User: The target is a ubiquitin-like domain-containing protein from Echinostoma caproni: MRVFVKRFEIDRREAHVDADATVADLGNEVRKLWQVPPTHQVHVINGDMVMNPSDKLSFYGIRDGSILNVDFTSFN

The starting nanobody is: QVQLVESGGGLVQPGGSLRLSCAASGFTSNNVYIAWFRQAPGKEREGVSWLRLGTGSTTYVDSVKDRFTISRHNANNTVYLQMNMLKPEDTAIYYCAALLSIIRGRYYRRTTYWGQGTQVTVSS

Where do they meet?

Model: Mostly on the target's strands, where F8, I10, I45 and F72 lie among charged R7, D11, D48 and D71 in those strands and nearby loops. The binder's CDR1 and CDR2 cover the area around target R7, while CDR3 reaches target F8 and pairs with the backbone of target D48 and V50. Numbering is sequential along each chain. All structures and outcomes here are computed, not measured.

User: Is the R52->W/Y107->R candidate predicted to retain less affinity than the starting design?

Model: No, it is predicted to hold more, and becomes the running best. Binder R52 formed a salt bridge with target D71 and a hydrogen bond to F72's backbone; tryptophan instead lies against target R7 and F72. Binder R107 keeps the tyrosine's contact with target M49 and adds a salt bridge to D48. Either mutation could contribute.

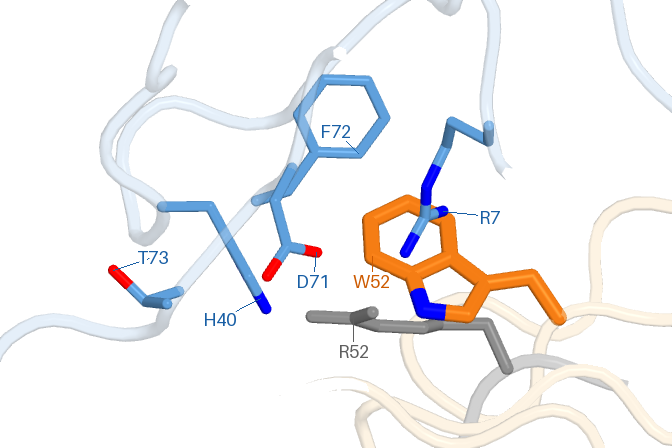
R52->W, old side chain gray and new orange, with target R7, D71 and F72 in blue. Throughout, dashed lines are the polar contacts of just the one model drawn; only those that persist from model to model count as bonds in the text.

User: Would L99->K/L100->Y likely compromise the binder's hold?

Model: Yes, the predicted loss is large. Binder L99 rests on target F8 and I10, and L100 grazes F8. The candidate cannot be placed reliably, so its contacts are unknown, though a charge probably suits that greasy patch poorly.

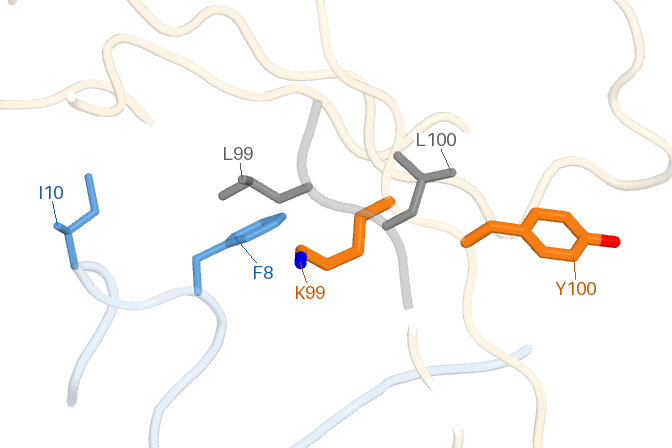
L99->K/L100->Y beside target F8 and I10.

User: Judge W52->R: does binding drop?

Model: Yes, predicted binding drops sharply. Arginine bonds to target F72's backbone, but replaces the ring's packing with a positive charge near target R7. This reversal isolates binder W52's value, plausibly as a broad, uncharged face against the target's arginine.

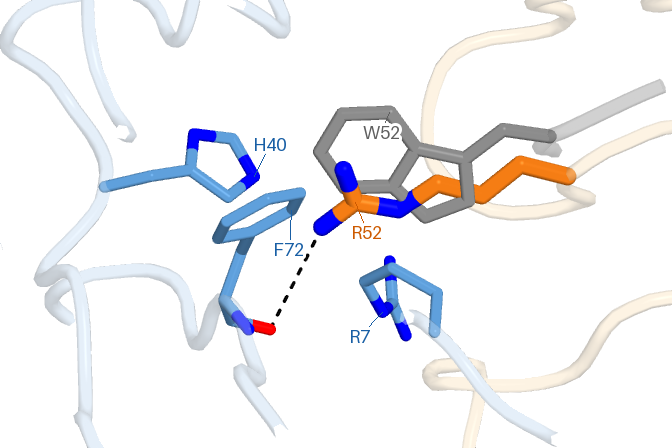
W52->R near target R7, H40 and F72.

User: Does N31->L/T59->S/Y108->L retain, exceed or fall short of the running best's binding?

Model: It is predicted to fall far short, with no dependable placement. Leucine cannot reproduce binder N31's side-chain hydrogen bonding around target R7, D71 and F72, and it lacks Y108's broad ring over target I45 and N69. Binder T59 only skims the target. The blame cannot be divided.

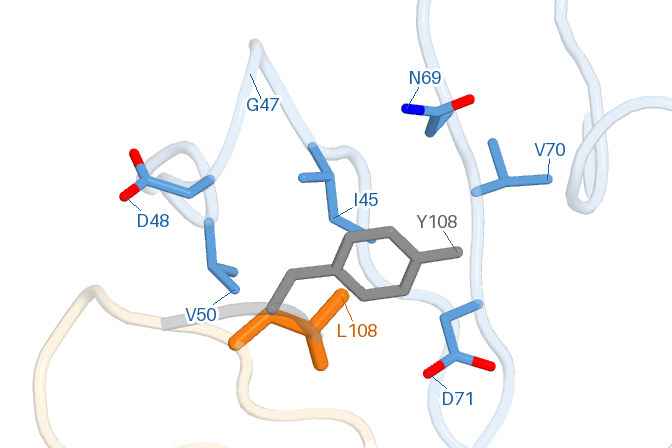
Y108->L among target I45, D48, N69 and D71.

User: True or false: W50->F/L99->F/I102->A would outperform the running best.

Model: False, it is expected to underperform. Binder F50 still meets target I10 but loses D11, lacking tryptophan's hydrogen-bonding NH. Binder F99 keeps target F8 and I10, and position 102 stays marginal. The lost bond is one possible cause.

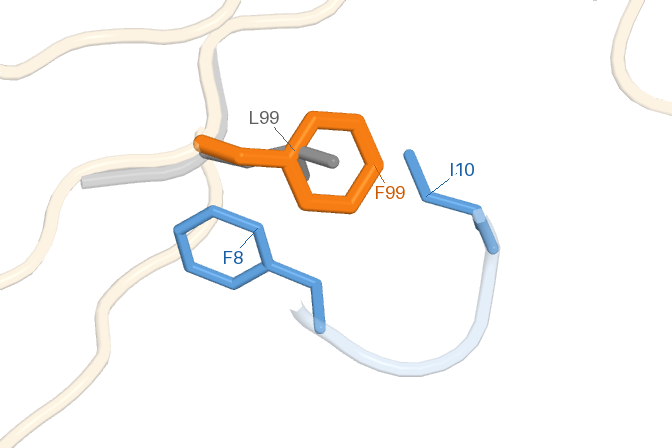
L99->F beside target F8 and I10.

User: Might T59->I/L99->I make this a weaker binder?

Model: Yes, weaker in the prediction. Binder I59 settles against target D11, but I99 keeps only F8, losing I10. The binder also shifts, breaking its N31 bond to target R7 while forming others. Isoleucine branches nearer the backbone than leucine, which may spoil the fit at 99.

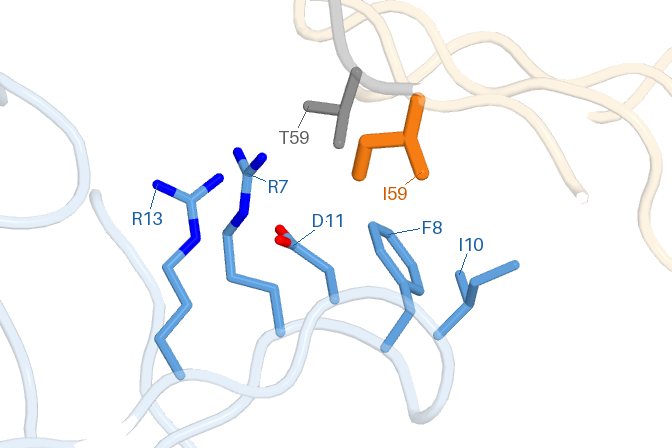
T59->I near target I10, D11 and R13.

User: Does L99->D/I102->V/R107->K retain less affinity than the running best?

Model: Yes, much less, as modelled. Binder D99 loses target I10, V102 has no lasting contact, and K107 touches target M49 without bridging to D48. A carboxylate against target F8's ring is probably costly, although it is not isolated here.

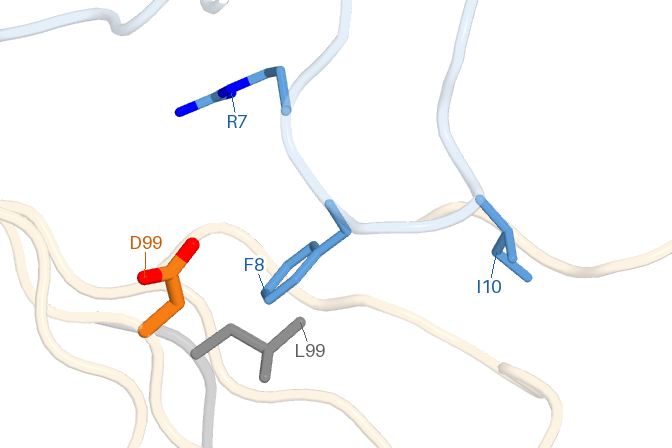
L99->D near target R7, F8 and I10.

User: Would W50->Y likely loosen the hold?

Model: Yes, it is predicted to loosen greatly. Yet tyrosine, like tryptophan, touches target I10 and D11 and hydrogen-bonds to D11. Elsewhere, binder Y33 trades packing against target D11 for a bond to R7, and binder Y108 loses target N69. These small changes do not readily explain so large a loss.

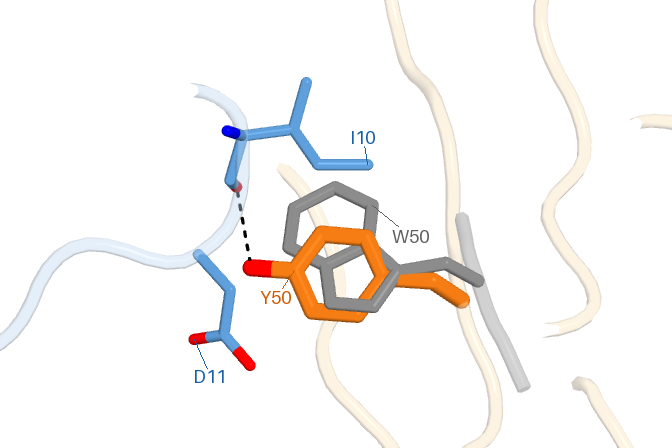
W50->Y beside target I10 and D11.

User: Judge N31->K/T59->N: does binding drop?

Model: Yes, computed binding drops steeply. Binder K31 forms a salt bridge with target D71 but gives up asparagine's hydrogen bonds to R7 and F72's backbone. Binder position 59 remains peripheral. A short amide linking several neighbours may fit better than a long, charged chain.

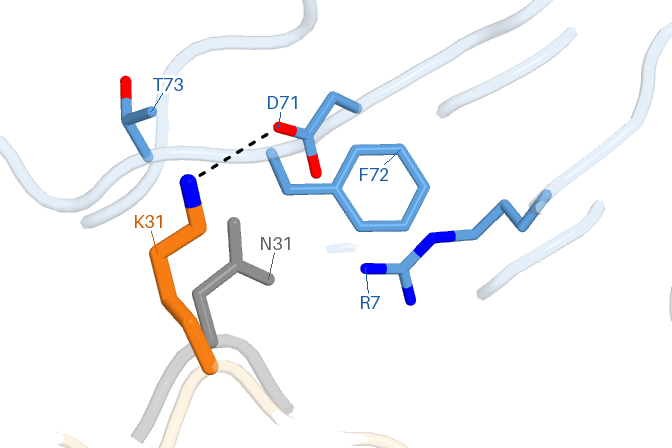
N31->K among target R7, D71 and F72.

User: Does L99->I/R110->V match, exceed or fall short of the running best?

Model: It falls far short in predicted binding. Binder I99 again loses target I10. Binder V110 keeps target F8, shedding both arginine's salt bridge to E9 and its closeness to positively charged K6. Either mutation could be responsible.

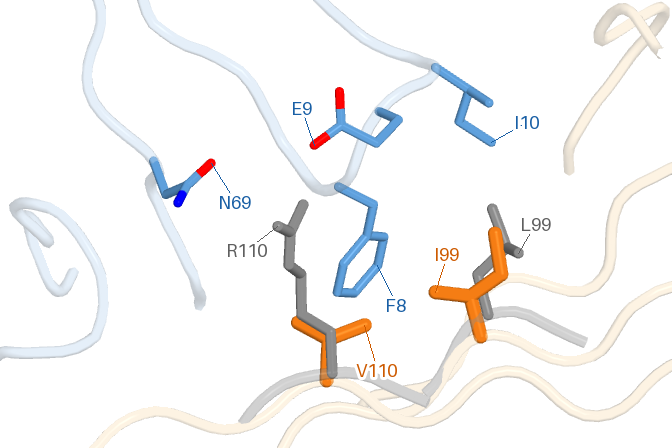
L99->I/R110->V near target F8, E9 and I10.

User: True or false: Y108->F would outperform the running best.

Model: False, it is predicted to underperform. Phenylalanine keeps the packing against target I45, D48, N69 and D71, and the backbone bond to D48. The hydroxyl appears to matter, but the contacts do not show why.

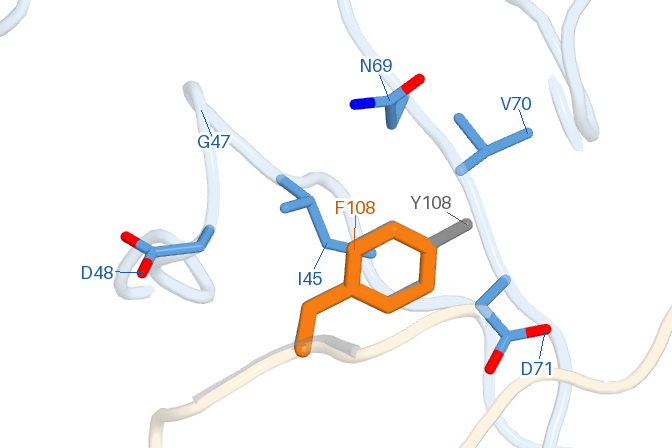
Y108->F among target I45, D48, N69 and D71.

User: Can you tell me whether L100->Y/S101->H/R110->I weakens the binder?

Model: Yes, it is predicted to be far weaker, and its position on the target is uncertain. All three original residues touch target F8, L100 only faintly, and binder S101 also bonds to target D71. Histidine may crowd the serine's space, but that is conjecture.

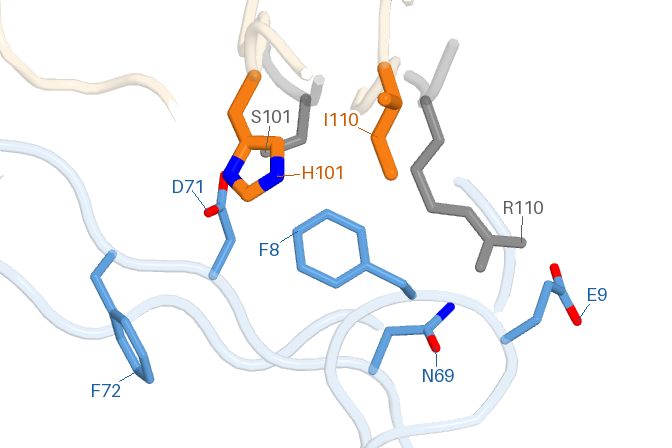
S101->H/R110->I near target F8, E9 and D71.

User: Does W52->R/R110->Q retain less affinity?

Model: Yes, less is predicted. Binder R52 touches target F72 but again brings like charge near R7. Binder Q110 keeps target F8 without the E9 salt bridge. Repulsion at 52 would fit both this result and the earlier reversal.

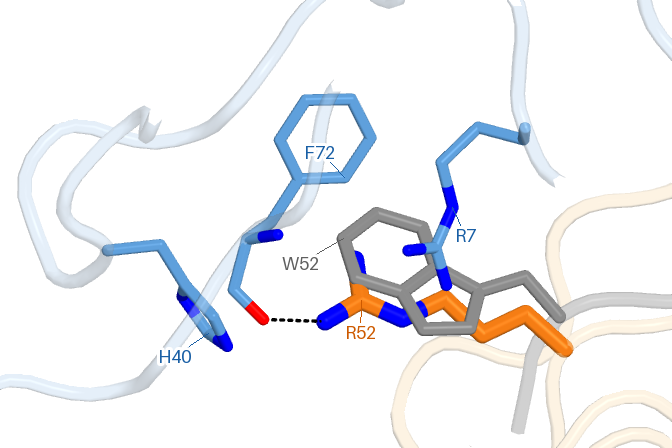
W52->R beside target R7, H40 and F72.

User: Would R107->L/Y108->L likely compromise the hold?

Model: Yes, severely, by prediction. Binder L107 keeps target M49 but cannot form a salt bridge with D48. Binder L108 preserves the backbone bond yet loses target N69, and binder R110 loses its bridge to target E9. Backbone pairing alone seems insufficient here.

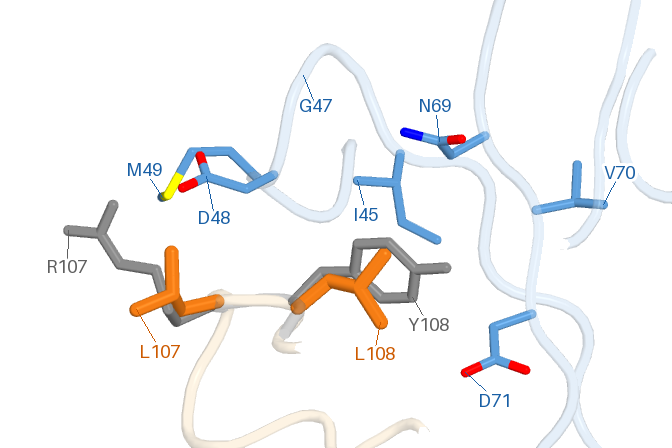
R107->L/Y108->L among target I45, D48, M49 and N69.

User: Judge G54->S: does binding drop?

Model: No, predicted binding climbs, making this the running best. Glycine had no lasting contact; serine brushes target H40, and binder W52 now also reaches target V36. Being less flexible than glycine, serine may steady CDR2 and help seat the tryptophan.

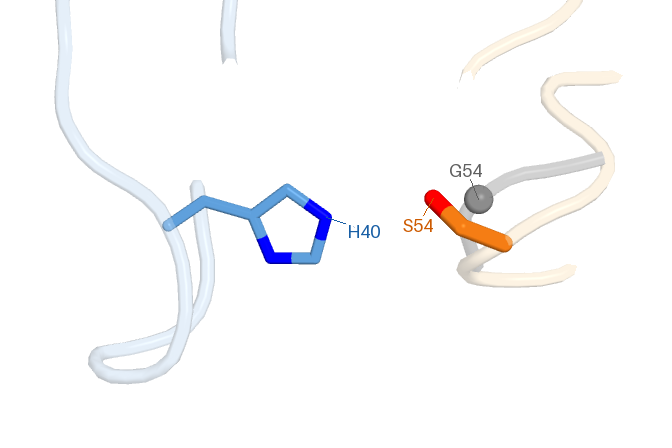
G54->S beside target H40.

User: Does Y33->M/I103->F/Y108->I retain, exceed or fall short of the running best's binding?

Model: It is predicted to fall short. Binder M33 keeps target R7 and F8 but loses tyrosine's hydrogen bonds to D11 and W34. Binder F103 adds target T73, while binder I108 loses target N69. The added packing apparently does not make up for the losses.

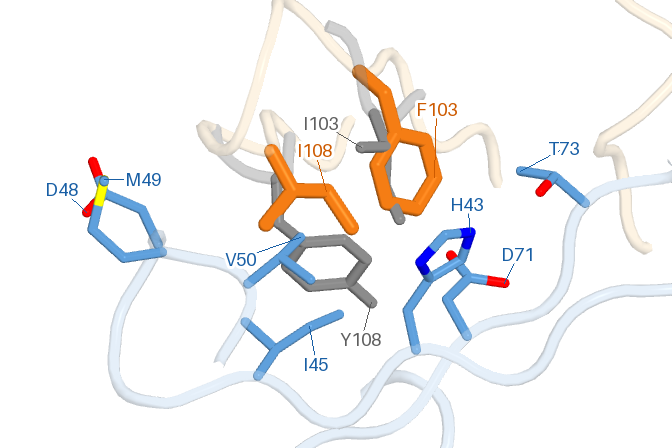
I103->F/Y108->I among target H43, I45, V50 and T73.

User: True or false: R106->Q/Y108->F would outperform the running best.

Model: False, its computed binding is weaker. Binder Q106 keeps the backbone bond to target V50, and F108 keeps tyrosine's contacts, though binder W52 loses target V36. Y108->F was unfavorable alone, so glutamine need not be at fault.

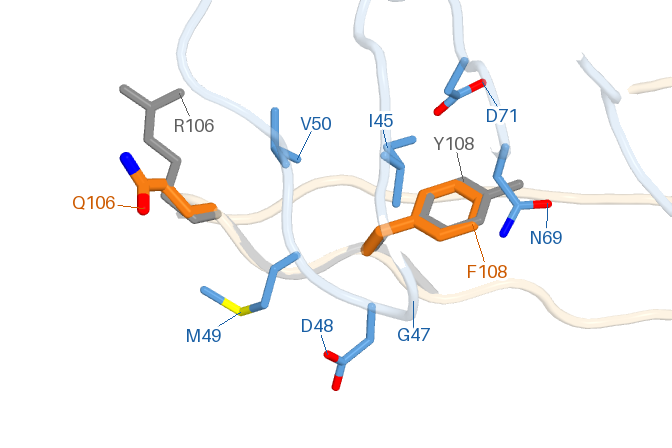
R106->Q/Y108->F near target D48, V50 and N69.

User: Might S29->F/L53->S/R110->T make this a weaker binder?

Model: Not weaker; it is predicted to be stronger, and becomes the running best. Binder positions 29 and 53 have no stable target contact before or after. Binder T110 keeps target F8, giving up salt bridges to E9 and D48 but removing the like charge near K6. Binder S54 now hydrogen-bonds to target H40, and binder R107 recovers its bridge to target D48, which had lapsed. Less crowding of positive charges may help, but no mutation can be credited alone.

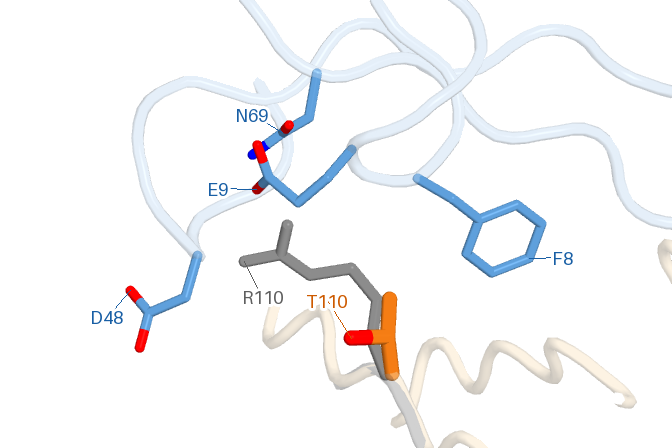
R110->T near target F8, E9 and D48.

User: Which design is best overall?

Model: The one carrying S29->F/R52->W/L53->S/G54->S/Y107->R/R110->T. It has a confidently modelled interface and is predicted to bind far better than the start.

Its sequence is: QVQLVESGGGLVQPGGSLRLSCAASGFTFNNVYIAWFRQAPGKEREGVSWLWSSTGSTTYVDSVKDRFTISRHNANNTVYLQMNMLKPEDTAIYYCAALLSIIRGRRYRTTTYWGQGTQVTVSS

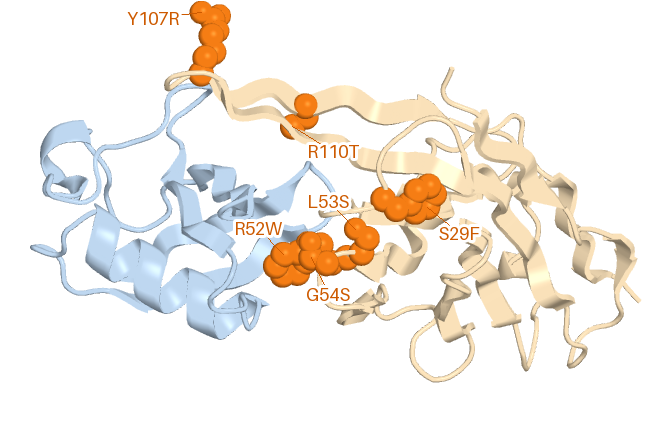
The whole final complex, target pale blue and binder pale orange, with side chains that differ from the start as orange spheres.

User: What does this target want from a binder?

Model: The predictions favor tryptophan at binder 52 against target R7 and F72, serine at 54 near target H40, tryptophan at 50 over target I10 and D11, and tyrosine at 108 across target I45 and N69. Single mutations support each choice.

With less certainty, since the mutations came in groups, they favor leucine at 99 on target F8 and I10, arginine at 107 by target D48, and hydrogen bonding from binder N31, Y33 and S101. Threonine fits at 110, though other uncharged replacements appeared in losing candidates.

They argue against positive charge at 52, either charge at 99, and assuming that similar side chains are interchangeable: even W50->Y and Y108->F lower predicted binding while keeping their own contacts.